The target is the bacterial DNA-binding transcriptional activator XapR.

Target sequence: MERVHRIDLKLLRYFLAVAEELHFGRAAARLNMSQPPLSIHVKELENQLGTPLFVRHSRSVALTHAGKILMEESRRLLFSANQAFAARGTDRTR

Starting nanobody, numbered sequentially: QVQLVESGGGLVQAGGSLRLSCAASRSIGSILLMGWYRQAPGKQRELVADITTDGSTRYADSVKGRFTIARDNAKNTAYLQMNSLKPEDTAVYYCNALPRSSTFSFLWGQGTQVTVSS

Backbone model:
């Protein structure tokens, strides 16, 4: 509940796509957007939290410890939001 | 209000060692993650090392093999042992902690200066 007031769910969806794909290009394609704005939004989230969520090696992307913890929290928050909307029949996931 | 307090910084010659400590000003319950960051003049703050509750550690490439992070879960204290120090390690070192909470909010210390002279 309180997380919805403090973190934009849109940023969590963007982050989660990158966390699950471990590849910015594939995550952008999954979200039907280009990569540059996705990268900017993820960087914005990292700046808001004050910690990196990803480690970028020369040819790979991996989660930091903070990133792994946030991925688990993001999944719970988004799942709960979808279940609440589906049960009420008043809103849809965007 | 809970604060993190860093100690152990100072001036040291290249090749020397320092041990940083970070403790909460009062009990804050379970802490999921503790970490050390550093910021040199004119540079962005970077993650140096962090450690989970179960002891999993990660290090920046620039410090692997020289720095060791540890934590005492009973005291909610993190330590950073810094060996083979180089002038490039000169920075303000910050501790952070992620307590178990629904807000995903880090606590940050005020920082401690580490200066490595050649």
């Amino acid at each position: 509940m309180e997380r919805v007031h403090r973190i934009d769910l849109k940023l969590l969806r963007y982050f989660l796509a990158v966390a699950e794909e471990l590849h910015f290009g594939r995550a952008a394609a999954r979200l039907n957007m280009s990569q540059p704005p996705l990268s900017i939004h993820v960087k914005e989230l990292e700046n808001q939290l004050g910690t990196p969520l990803f480690v970028r090696h020369s040819r790979s992307v991996a989660l930091t410890h903070a990133g792994k913890i946030l991925m688990e929290e993001s999944r719970r928050l988004l799942f709960s939001a979808n279940q609440a909307f589906a049960a009420r029949g008043t809103d849809r996931t965007r | 209000q809970v604060q993190l307090v860093e100690s152990g910084g100072g001036l040291v010659q290249a090749g020397g060692s320092l041990r940083l400590s970070c403790a909460a000003s009062r009990s804050i319950g379970s802490i999921l993650l503790m970490g050390w960051y550093r910021q040199a003049p004119g540079k962005q703050r970077e993650l140096v090392a962090d450690i989970t509750t179960d002891g999993s550690t990660r290090y920046a490439d620039s410090v692997k093999g020289r720095f060791t992070i540890a934590r005492d879960n009973a005291k909610n204290t993190a330590y950073l042992q810094m060996n083979s120090l180089k002038p490039e390690d000169t920075a303000v070192y910050y501790c952070n902690a992620l307590p178990r909470s629904s807000t995903f909010s880090f606590l940050w210390g005020q920082g401690t200066q580490v200066t490595v002279s050649s």

Every structure and effect on binding described here comes from computation, not experiment.

## Trial 1

Problem: How do S30I, R58D and T103Q affect the starting nanobody?

Solution: Predicted binding is improved, and this variant becomes the reference. In CDR2, Arg58 lies against target His65 and hydrogen-bonds to the Leu63 backbone, whereas Asp58 only grazes His65. Position 30 stays unengaged, and Gln103 brushes target Ile7. These contacts do not explain the gain.

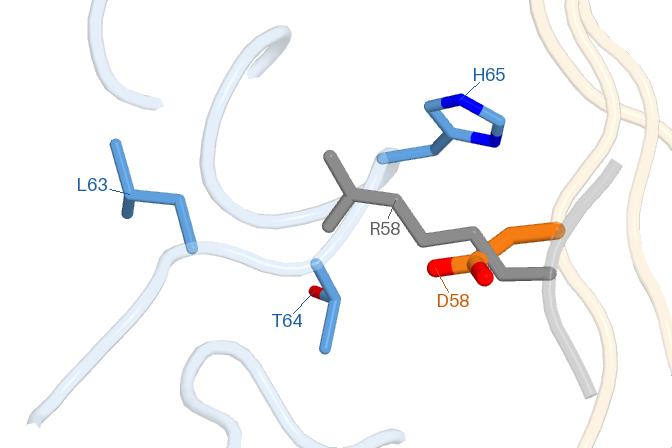
R58D near target Leu63, Thr64 and His65, with the old side chain gray, the new orange and target residues blue. In every panel, a dashed line is a polar contact in that particular model; the text goes by what most predictions agree on, which may be fewer bonds.

## Trial 2

Problem: What follows from L33V in CDR1 and F106G in CDR3?

Solution: The pair is predicted to strengthen binding and is carried forward. Val33 keeps Leu33's contact with target His65 but loses Ala66 and Ile69. Gly106 trades Phe106's packing on target Thr51 for a backbone-to-backbone hydrogen bond with Leu49.

Smaller residues may let the nanobody reseat. In the shifted pose, its Tyr37 and Leu47 rest on target Pro52 and Val55, and its Asp50 bonds to the His65 backbone, although Phe104 leaves target Leu70 and Glu73.

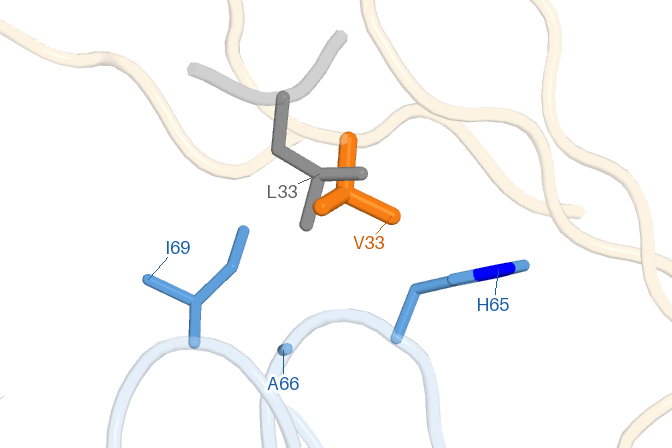
L33V near target His65, Ala66 and Ile69.

## Trial 3

Problem: What do S56D and T57M do in CDR2?

Solution: Predicted binding is essentially unchanged, so the reference stays. Both positions only skim target His65 before and after, which may be why they accept added charge and bulk.

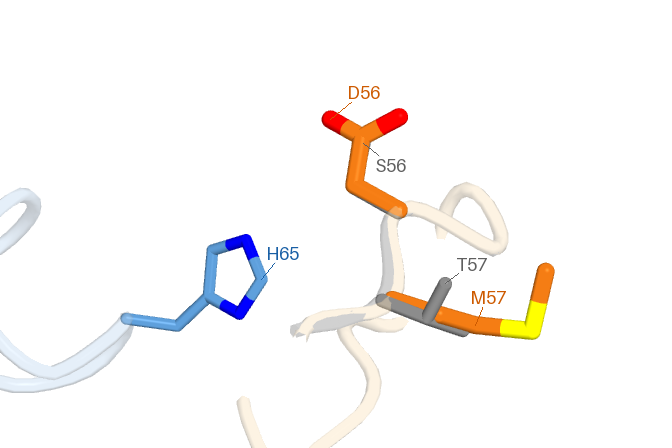
S56D and T57M beside target His65.

## Trial 4

Problem: How does the reference respond to S56R, N96L and S102G?

Solution: Predicted binding is greatly reduced, and no reliable pose emerges. In the reference's CDR3, Asn96 hydrogen-bonds to target Thr51 and the Gly50 backbone, which a leucine side chain cannot do. Ser102 bonds to the target's Met1 backbone and touches Arg3, so its replacement may also matter.

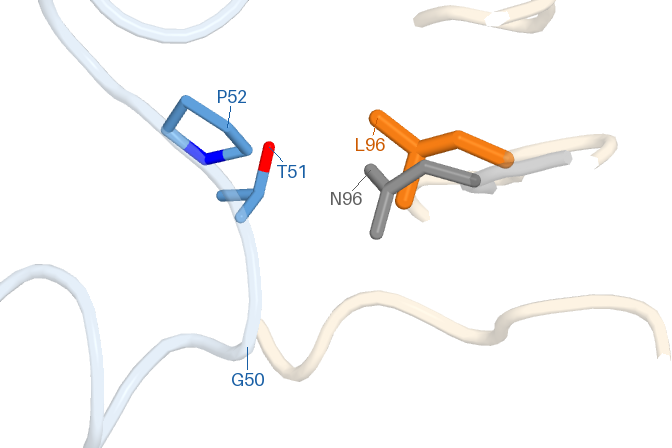
N96L near target Gly50, Thr51 and Pro52.

## Trial 5

Problem: What happens with V33I, N96L and R100Y?

Solution: They are predicted to weaken binding sharply, leaving the pose uncertain. Leu96 again removes a polar side chain, making it a plausible shared cause. However, Ile33 also enlarges a residue touching target His65, and Tyr100 replaces an arginine that grazes target Arg3.

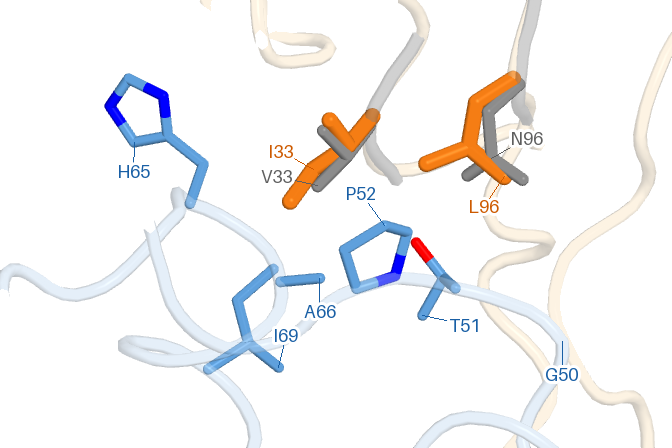
V33I and N96L laid onto the reference pose, near target Gly50, Thr51, His65 and Ile69.

## Trial 6

Problem: What is the effect of D58E, R100K and S102L?

Solution: Predicted binding is reduced. Like Asp58 in the current reference, Glu58 touches target His65 and forms a salt bridge with Lys68. Lys100 and Leu102, however, lose hold of the target's N-terminus, including Ser102's hydrogen bond to Met1. The cost therefore seems likelier to lie in CDR3.

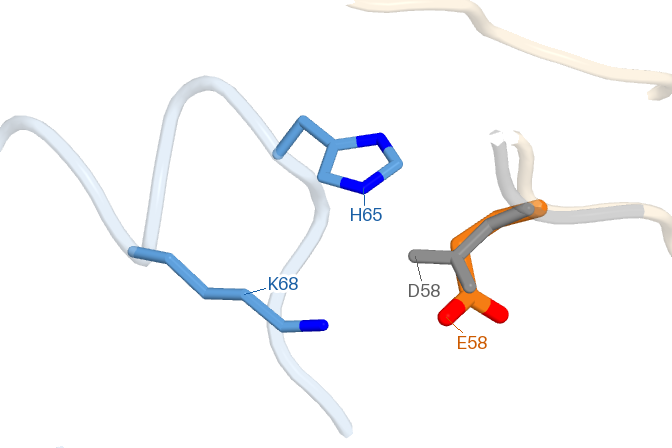
D58E beside target His65 and Lys68.

## Trial 7

Problem: How do V33L, S56N and Q103T fare?

Solution: Predicted binding falls steeply, with no dependable pose. Ser56 and Gln103 have only glancing contacts to lose, while Val33 sits against target His65. Leu33 and Thr103 both occur in the starting design, so any harm from them presumably depends on context; leucine may crowd the shifted pose.

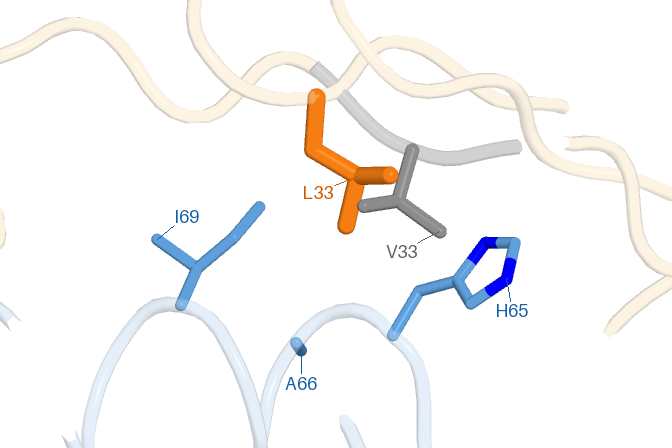
V33L near target His65, Ala66 and Ile69.

## Trial 8

Problem: What results from D50N, D58E and N96H?

Solution: Predicted binding is greatly reduced. Asp50 hydrogen-bonds to the side chain and backbone of target His65, but neutral Asn50 merely brushes Thr51. In a shifted pose, Glu58 trades the Lys68 salt bridge for the His65 backbone, and His96 bonds to the Leu49 and Gly50 backbones but loses Thr51. The framework also leaves target Pro52 and Val55. The new bonds apparently cannot offset these losses.

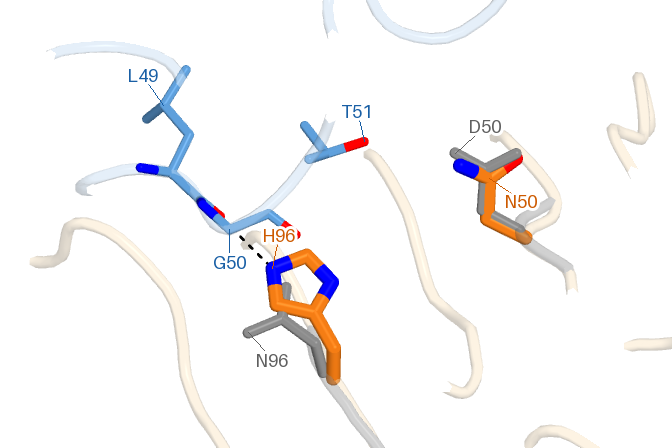
N96H and D50N near target Leu49, Gly50 and Thr51, with the old binder laid onto the new pose.

## Trial 9

Problem: What comes of D50G, T52P and S56I in CDR2?

Solution: The set is predicted to weaken binding substantially. Pro52 of the binder keeps threonine's contact with target His65, and the Ile56 backbone gains a hydrogen bond to that histidine. Gly50, however, lacks the carboxylate that holds His65, and Asp58 loses its salt bridge to target Lys68. Those polar losses are a likely cause.

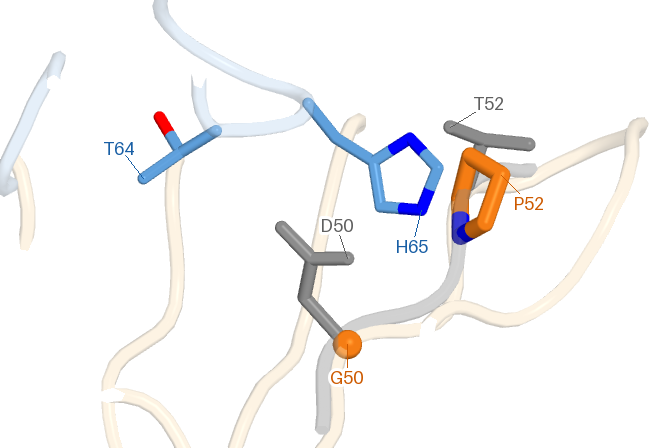
D50G and T52P beside target Thr64 and His65.

## Trial 10

Problem: How do L98P, S101I and F104I in CDR3 affect the design?

Solution: Predicted binding drops sharply, and the pose is unresolved. Leu98 nestles against target Thr51 and Ala66, while Ser101 only grazes Arg3 and Phe104 has no lasting contact. Proline may both remove that packing and distort the loop.

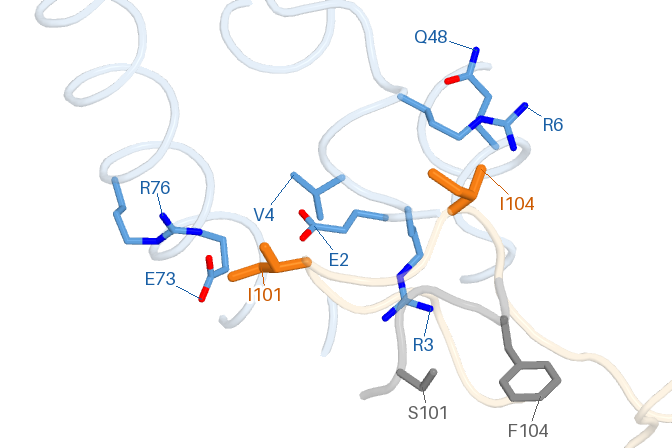
S101I and F104I laid onto the reference pose, near target Arg3, Gln48 and Glu73.

## Trial 11

Problem: What do D58N, S102R and G106F bring?

Solution: They bring a large reduction in predicted binding and no trustworthy pose. Asn58 lacks the charge that pairs with target Lys68, and Arg102 puts positive charge where serine meets target Arg3. Phe106, though accommodated in the starting pose, may obstruct the close backbone approach to target Leu49.

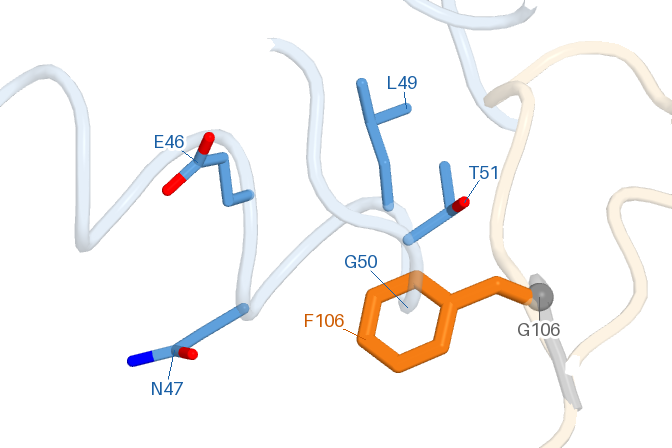
G106F laid onto the reference pose, near target Leu49, Gly50 and Thr51.

## Trial 12

Problem: What happens when CDR3 takes N96T, R100H and L107I?

Solution: Predicted binding is much reduced. None of the new residues keeps a stable contact; Thr96 is polar but perhaps too short to reproduce asparagine's bonds to target Gly50 and Thr51. The pose shifts, bringing Phe104 onto target Leu49, Ile69 and Leu70, while Asp50 loses the His65 backbone.

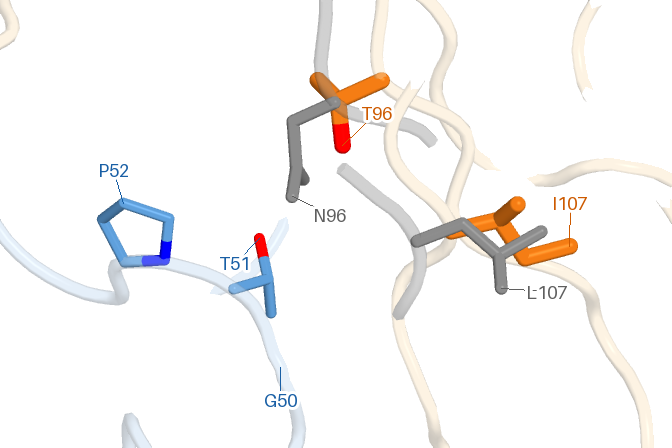
N96T and L107I near target Gly50, Thr51 and Pro52.

## Trial 13

Problem: How does the design fare with L32W, N96Y and Q103V?

Solution: These edits are predicted to weaken binding greatly. Trp32 presses on target Ile69, which leucine only brushes, and Val103 reaches Glu73. Tyr96 touches target Thr51 without asparagine's hydrogen bonds, and the shifted pose costs Asp50 its bond to the His65 backbone. Added hydrophobic contact seems a poor substitute.

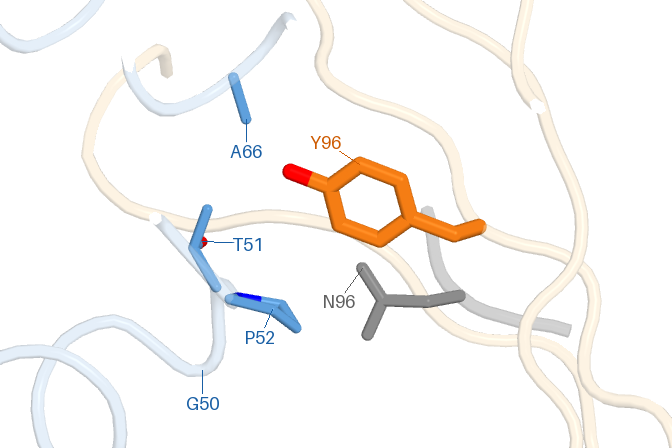
N96Y near target Gly50, Thr51, Pro52 and Ala66.

## Trial 14

Problem: What follows from N96S, S101D and G106N?

Solution: Predicted binding is heavily reduced, with no clear pose. Ser96 may not reach target Gly50 and Thr51, and Asn106 adds bulk where glycine meets Leu49. Any attraction between Asp101 and target Arg3 is evidently not enough.

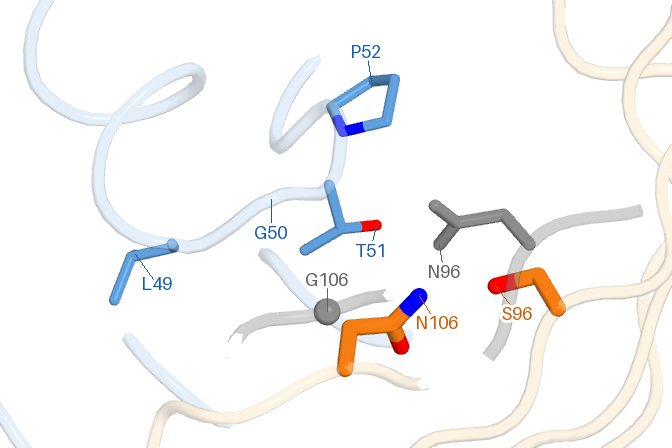
G106N and N96S near target Leu49, Gly50, Thr51 and Pro52.

## Trial 15

Problem: What is the effect of L32N and G106A?

Solution: The pair is predicted to weaken binding severely, and no pose is well supported. Even alanine's methyl group may hinder the backbone pairing with target Leu49. Yet Asn32 also puts a polar group near hydrophobic target Ile69, so neither edit can be singled out.

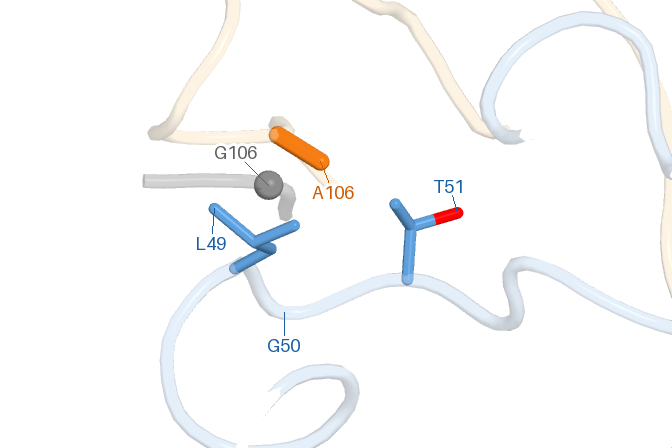
G106A near target Leu49, Gly50 and Thr51.

## Trial 16

Problem: What do T52N in CDR2 and R100T in CDR3 do?

Solution: Predicted binding is greatly reduced. Asn52 lies against target His65 as threonine does, and Thr100 loses only a faint contact with target Arg3. The contacts do not account for so large a drop.

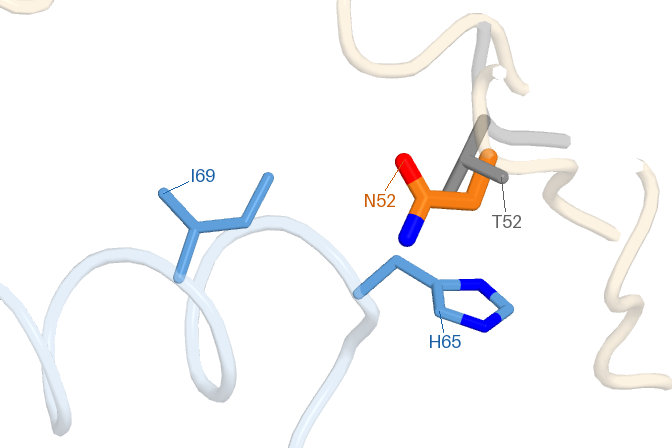
T52N near target His65 and Ile69.

## Trial 17

Problem: How does the reference respond to D50Y, S102D and F104Q?

Solution: Predicted binding declines steeply, and the pose cannot be placed reliably. Tyr50 substitutes a bulky ring for the carboxylate holding target His65, a plausible cause. Asp102 also replaces the serine bonded to target Met1, while Phe104 has no persistent contact to lose.

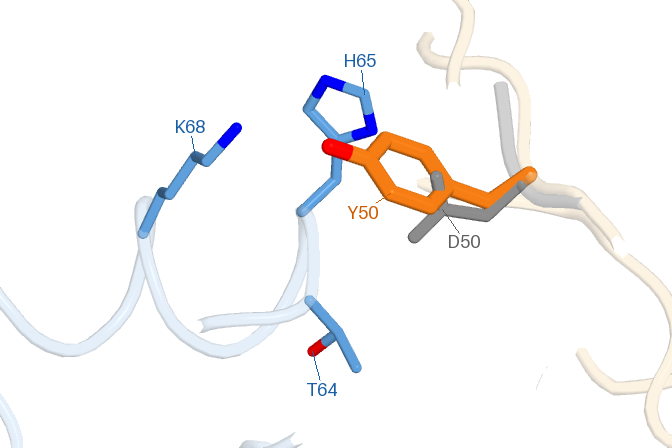
D50Y laid onto the reference pose, near target Thr64, His65 and Lys68.

## Trial 18

Problem: What results from D50E, N96H and G106D?

Solution: A large loss of binding is predicted, without a dependable pose. Glu50 keeps the charge but may overreach target His65. His96 and Asp106 simultaneously enlarge the residues bonded to the target's Leu49 to Thr51 stretch, so both patches may be disturbed.

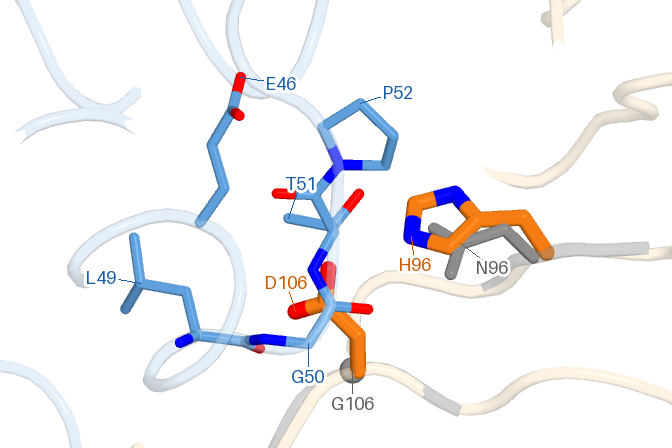
N96H and G106D laid onto the reference pose, near target Leu49, Gly50 and Thr51.

## Trial 19

Problem: How do D58I, P99V and L107I fare?

Solution: Predicted binding is improved, and the edits are kept. Ile58 gives up the salt bridge to target Lys68 but lies against Thr64 as well as His65. Position 99 remains unengaged, and position 107 still skims target Gly50. The pose shifts, bringing Phe104 onto target Ile69 and Glu73 as Leu98 leaves Thr51. Better packing or a reshaped CDR3 could explain the gain.

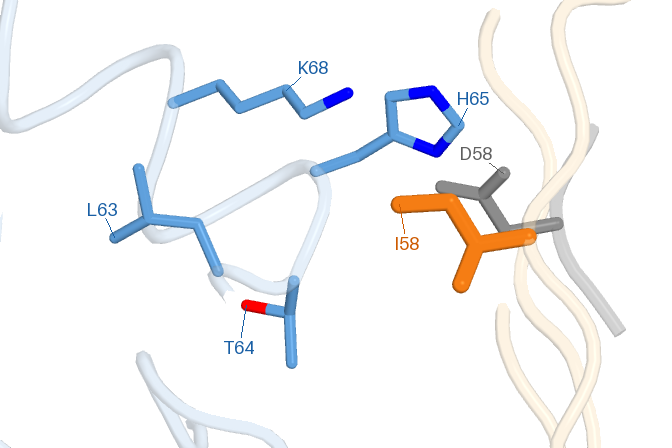
D58I near target Leu63, Thr64, His65 and Lys68.

## What the predictions favor

The best design comes from trial 19: QVQLVESGGGLVQAGGSLRLSCAASRSIGIILVMGWYRQAPGKQRELVADITTDGSTIYADSVKGRFTIARDNAKNTAYLQMNSLKPEDTAVYYCNALVRSSQFSGIWGQGTQVTVSS

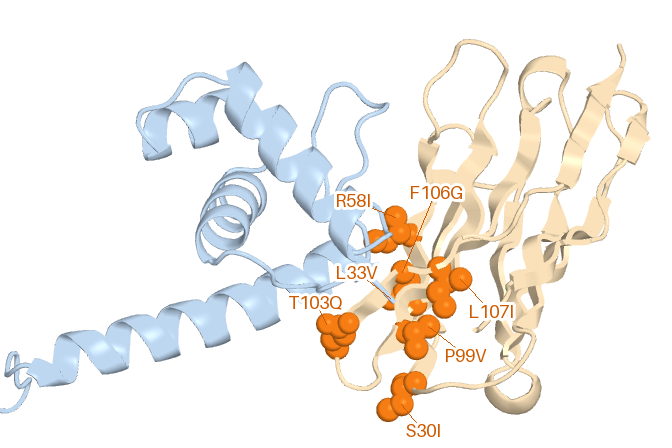
The final complex, with the target pale blue, the binder pale orange and side chains that differ from the start as orange spheres.

This design has a confidently modelled interface and far better predicted binding than the start. Because edits come in groups, individual preferences remain inferences.

At target His65, the predictions favor a short carboxylate, binder Asp50, surrounded by compact Val33, Thr52 and Ser56. Hydrophobic Ile58 suits target Thr64 and His65, and a salt bridge to Lys68 appears dispensable. Binder Leu32, Leu98 and Phe104 supply nonpolar cover for the target helix at Ala66, Ile69 and Glu73.

At target Leu49 to Thr51, they favor hydrogen bonds from the Asn96 amide and the Gly106 backbone. Large hydrophobic framework residues complete the patch, with Tyr37 and Trp108 on target Pro52 and Leu47 on Val55.

The predictions argue against replacing binder Asp50, Asn96 or Gly106, even conservatively, or trading their hydrogen bonds for bulk. Edits to Arg100 and Ser102 also deserve caution, since every variant carrying one shows reduced predicted binding.